The target is an RNA-binding domain-containing protein from Methanohalophilus, or possibly one domain of it.

Target sequence: MVTVEVWAELFPTEDMEKVKKAIGNVLTIDLEILDDNIRGEGKLDSLLKLHKMLRKEKILDSARIPMSANLEDNKTSFTFRLNKQAAYAGKASFPADAGVLGTIHVRVIDDSKAKLEEVIDWLAPPTEEGNPLFENPMPQN

Starting minibinder sequence: MSEEEEEFEEKLEELIEVMENHYESFSDFVEELFEEAIEYDFDEEDREDKIEVIYTSLDLFLSNIRLAIKKFIKEVN

All structures and binding outcomes described here are computed, not measured.

The first variant puts glutamine in place of Val53 and serine in place of Ala68, both on the binder's second helix, and predicted affinity rises. Valine packs against the target's Ala89 and Lys91, whereas glutamine keeps only Ala89. Lys91 trades its salt bridge with binder Asp49 for one with Glu36 and settles against Phe29 and Leu33 on the first helix, a rearrangement that may explain the gain. Serine, like alanine, rests on target Thr13. This becomes the parent sequence.

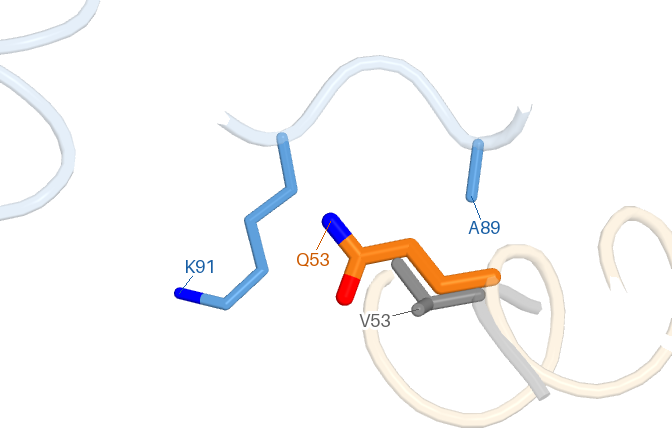
Glutamine in place of Val53 near Ala89 and Lys91, with the old side chain gray, the new one orange and target residues blue. Each close-up shows one of several predicted models, with close polar atoms joined by dashes; the text counts only contacts that most of the models share.

With methionine in place of Gln53 and tyrosine in place of Lys71, the next variant outperforms its parent in silico. Methionine restores packing on target Lys91, which also pairs with binder Glu32. Lysine at 71 touches only the target's Pro12, while the broad tyrosine ring covers Thr13 too. Either could be responsible, and both carry forward.

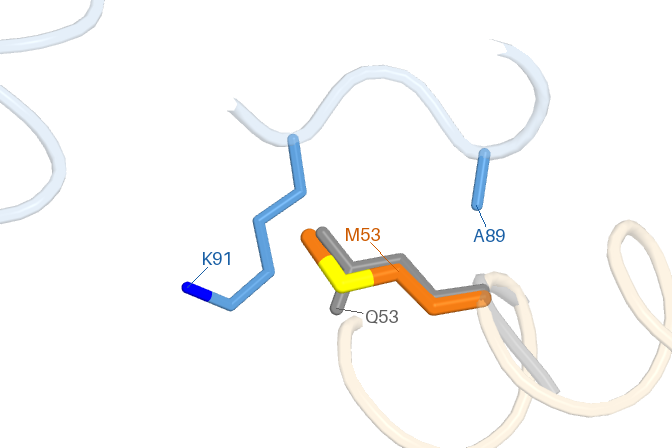
Methionine in place of Gln53, beside target Ala89 and Lys91.

Glutamine in place of Met53, together with phenylalanine in place of Leu60, is predicted to bind worse. Leucine sits among the target's Lys18, Gln85 and Tyr88, and the larger ring additionally reaches Val19. Glutamine keeps methionine's partners, but binder Glu32 loses its salt bridge to Lys91. With gains as well as losses, the contacts offer no clear cause. The parent stays.

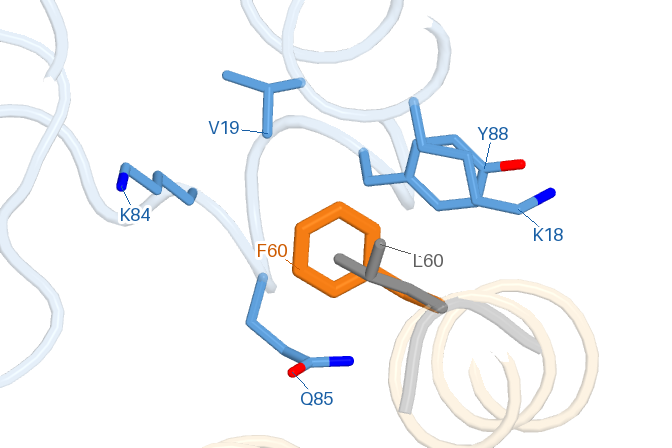
Phenylalanine in place of Leu60, among target Lys18, Val19, Lys84, Gln85 and Tyr88.

Aspartate in place of Asn21, alanine in place of Thr56 and phenylalanine in place of Leu60 leave predicted affinity about level. Residue 21, on the first helix, still lies against target Val100 and Leu101, and residue 56 against Tyr88 and Ala89. The phenylalanine adds the target's Val19 and Lys84 without net benefit, so nothing is kept.

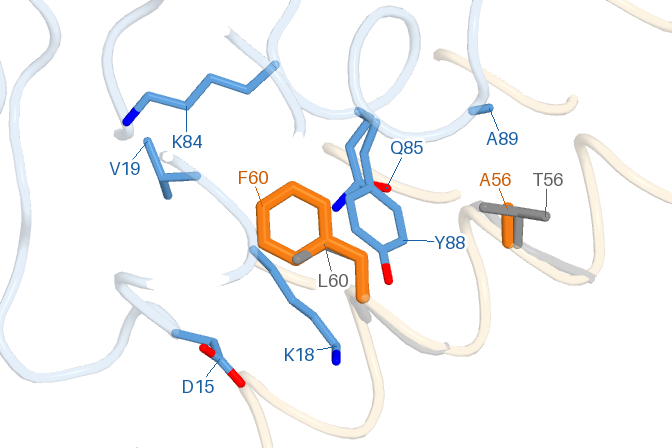
Phenylalanine in place of Leu60 and alanine in place of Thr56, with target residues including Lys18, Gln85, Tyr88 and Ala89.

When lysine goes in place of Phe29, asparagine in place of Glu36 and proline in place of Leu67, predicted affinity falls steeply. No reliable complex emerges, so the explanation must come from the parent, which stands. There Phe29 covers the target's Gln85, Ala86, Ala89 and Lys91, and Glu36 pairs with Lys91. The variant gives up that ring and that charge, and its proline probably distorts the helix facing target Thr13 to Asp15.

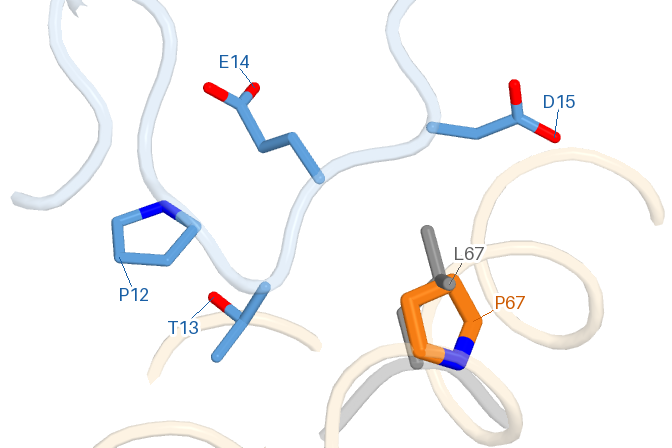
Proline in place of Leu67, beside target Pro12, Thr13, Glu14 and Asp15.

Asparagine in place of Glu52 and glutamine in place of Glu75 make little difference in silico. Neither second-helix position holds a lasting contact with the target, before or after, which fits their charges being dispensable. The parent is unchanged.

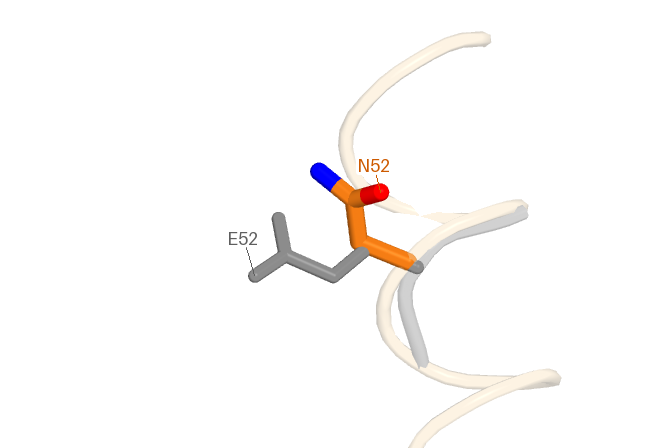
Asparagine in place of Glu52, with no target residue close enough to draw.

A variant with tryptophan in place of Phe26 and proline in place of Phe29 underperforms in silico and is dropped. Tryptophan packs on target Gln85, which Phe26 only grazes. Proline, however, touches just the target's Asn83 and Ala86, giving up Gln85, Ala89 and Lys91, and binder Ser57 loses its hydrogen bond to Gln85. Lost aromatic packing and a strained first helix are plausible causes.

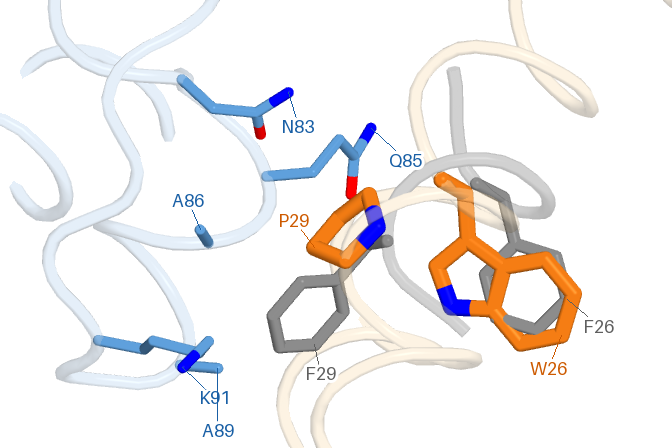
Proline in place of Phe29 and tryptophan in place of Phe26, near target Asn83, Gln85, Ala86, Ala89 and Lys91.

Next come alanine in place of Thr56, phenylalanine in place of Leu60 and alanine in place of Ser68, and predicted affinity falls. Both alanines retain their predecessors' contacts, and the ring adds target Lys84. The first two substitutions appeared in an earlier, neutral variant, so suspicion falls on losing the serine hydroxyl beside target Thr13. That variant also carried Asp21, however, which clouds the comparison. The parent is retained.

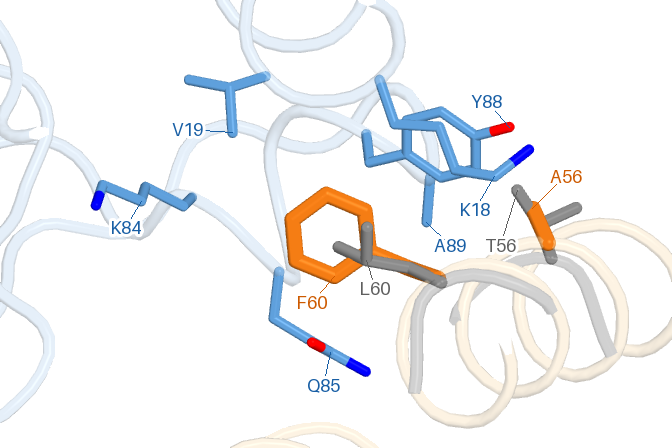
Phenylalanine in place of Leu60 and alanine in place of Thr56, near target Lys18, Gln85, Tyr88 and Ala89.

With aspartate in place of Glu32 and arginine in place of Ser63, the binder is predicted to bind worse. The shorter acid keeps a hydrogen bond to target Ser93 but misses Lys91. Arginine exchanges serine's hydrogen bond to target Lys18 for a salt bridge with Asp15. Meanwhile the binder's His22, Asp59 and Asn64 lose hydrogen bonds to Thr13, Tyr88 and Asp15, respectively, suggesting that the long side chain unsettles its surroundings. Neither substitution is kept.

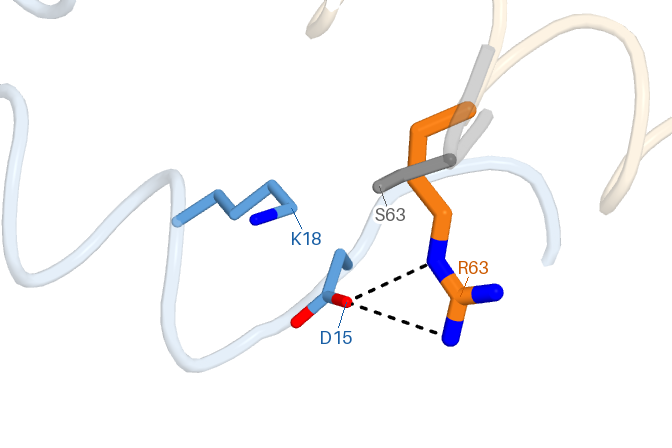
Arginine in place of Ser63, beside target Asp15 and Lys18.

Combining glutamine in place of Met53, phenylalanine in place of Leu60 and alanine in place of Leu67 raises predicted affinity. The first two underperformed as a pair, so alanine makes the difference in this background. Leu67 spans the target's Thr13, Glu14 and Asp15, while alanine touches only Glu14. Removing that bulk may let the helix seat better around Phe60, which now meets target Lys18, Val19, Lys84, Gln85 and Tyr88. Glutamine keeps methionine's partners, and binder Ser25 gains a hydrogen bond to Gln85, although Glu32 lets go of Lys91 and Ser93. All three substitutions enter the parent sequence.

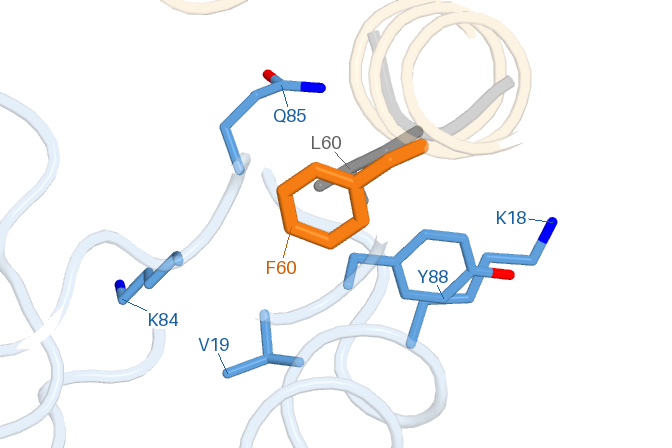
Phenylalanine in place of Leu60, surrounded by target Lys18, Val19, Lys84, Gln85 and Tyr88.

Aspartate in place of Glu32, arginine in place of Phe60 and isoleucine in place of Ser63 send predicted affinity sharply down. The modelled placement is too uncertain to read. In the parent, which stays, Glu32 hardly touches the target, making the other two likelier culprits. Arginine would bring positive charge between target Lys18 and Lys84, and isoleucine would replace a hydrogen bond to Lys18 with branched bulk.

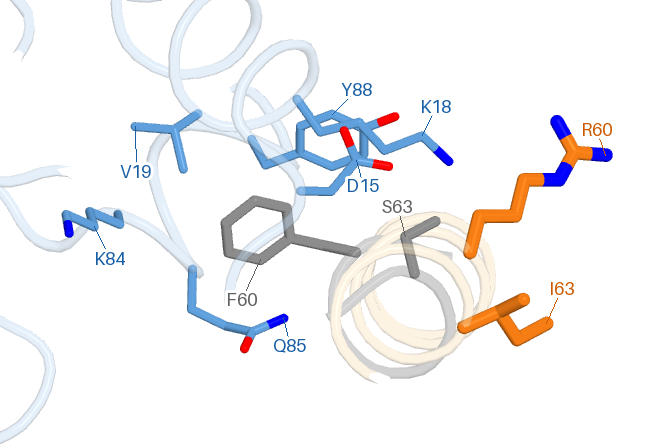
Arginine in place of Phe60 and isoleucine in place of Ser63, laid onto the parent's pose near target Asp15, Lys18, Lys84 and Tyr88.

Alanine in place of Thr56, glycine in place of Ser57 and glycine in place of Ser63 give a variant predicted to bind better. Each loses something locally: residue 56 leaves target Tyr88 but keeps Ala89, residue 57 holds Gln85 through its backbone alone, and residue 63 now only brushes Asp15 and Lys18. Yet binder Phe26 gains packing and a backbone hydrogen bond with Gln85, and Glu32 regains Ser93. Smaller side chains may allow a closer fit, though their contributions cannot be separated. This is the new parent.

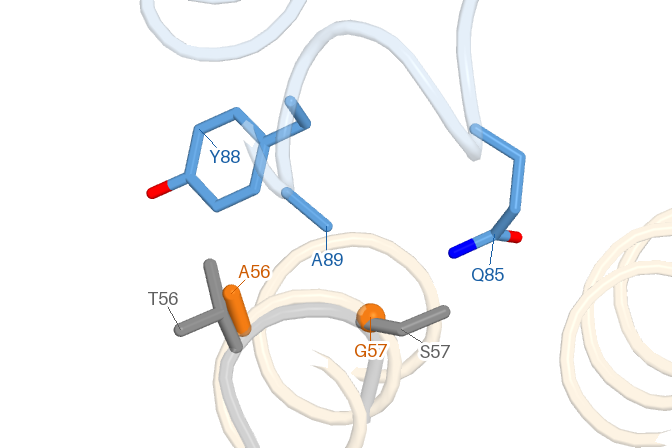
Alanine in place of Thr56 and glycine in place of Ser57, near target Gln85, Tyr88 and Ala89.

Predicted affinity falls with leucine in place of His22 and lysine in place of Asp59. Histidine hydrogen-bonds to the backbone of target Thr13, which leucine cannot do, and it packs on Leu101 instead. Aspartate forms a salt bridge with target Lys18 and a hydrogen bond with Tyr88, whereas lysine scarcely reaches either and is probably repelled by Lys18. Binder Ser25 and Phe26 also lose their hydrogen bonds to Gln85. The parent holds.

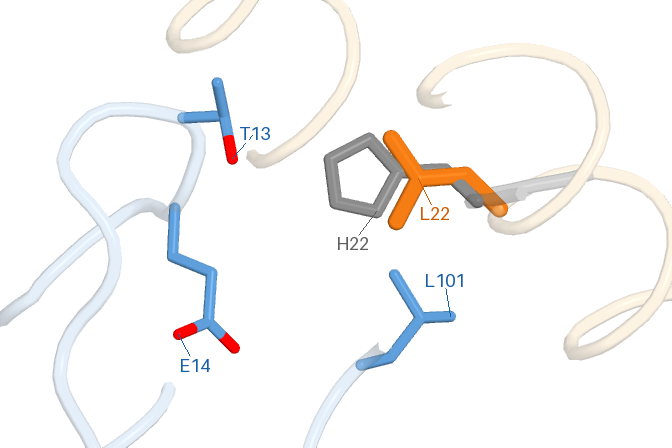
Leucine in place of His22, near target Thr13, Glu14 and Leu101.

A variant carrying glycine in place of Phe29, alanine in place of Phe60 and arginine in place of Tyr71 underperforms badly in silico and is discarded. It finds no dependable binding position. Both rings that pack around target Gln85 are gone, as is the one over Pro12 and Thr13, presumably leaving too little nonpolar surface to hold the complex.

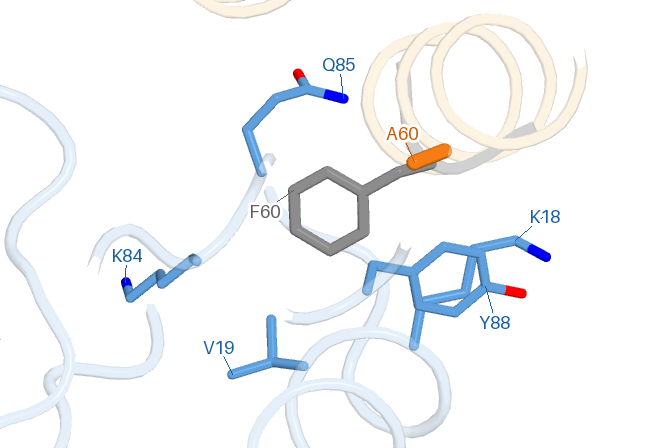
Alanine in place of Phe60, laid onto the parent's pose among target Lys18, Val19, Lys84, Gln85 and Tyr88.

Leucine in place of Asn64 and glycine in place of Ser68 are predicted to bind far worse, again without a trustworthy complex. In the parent, Asn64 hydrogen-bonds to the backbone of target Asp15, and Ser68 to that of Thr13. Neither replacement has a side chain that can do this, so the loop probably loses its polar anchors. The parent remains.

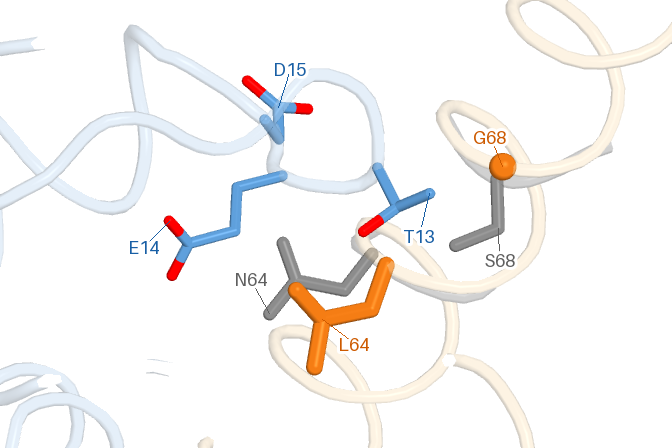
Leucine in place of Asn64 and glycine in place of Ser68, beside target Thr13, Glu14 and Asp15.

With asparagine in place of Phe29, tyrosine in place of Phe60 and histidine in place of Gly63, the variant underperforms in silico. Asparagine keeps only target Gln85, and tyrosine loses Val19, perhaps because its hydroxyl suits that nonpolar spot poorly. Histidine adds packing on target Asp15 and Lys18, but binder Ser25 and Phe26 lose their hydrogen bonds to Gln85. None of these is adopted.

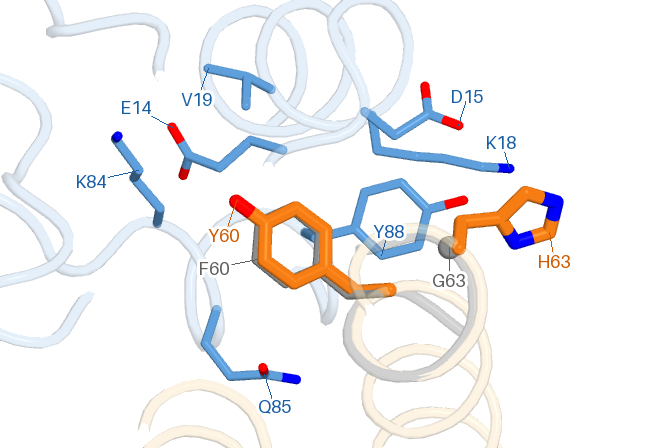
Tyrosine in place of Phe60 and histidine in place of Gly63, with target residues including Asp15, Lys18, Val19 and Tyr88.

The best design is therefore the parent that introduced Ala56, Gly57 and Gly63, and that also carries Gln53, Phe60, Ala67, Ser68 and Tyr71. It has a confidently modelled interface and is predicted to bind far better than the starting design.

Final sequence: MSEEEEEFEEKLEELIEVMENHYESFSDFVEELFEEAIEYDFDEEDREDKIEQIYAGLDFFLGNIRASIKYFIKEVN

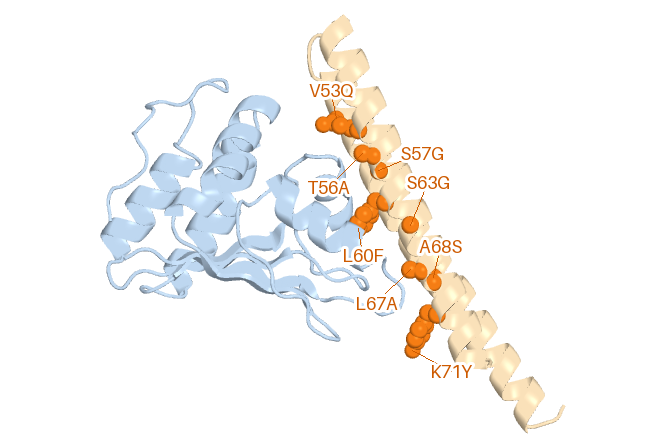
The final complex, with the target pale blue, the binder pale orange and side chains that differ from the start as orange spheres.

For this target, the predictions favor phenylalanine at binder positions 29 and 60, packed around the target helix from Lys84 to Ala89, with the ring at 60 paying off when residue 67 is small. Along the target loop from Pro12 to Asp15, they favor a tyrosine at 71 and side chains that hydrogen-bond to its backbone, as His22, Asn64 and Ser68 do. Acids at binder 59 and 36 complement target Lys18 and Lys91. Small residues at 56, 57 and 63 are favored as a group, apparently letting both binder helices close on target Gln85.

The predictions argue against proline in these helices, stripping the aromatic rings or loop-binding polar groups, positive charge at binder 59 or 60, and bulk at 63. Because the substitutions came in combinations, most of these preferences remain inferences.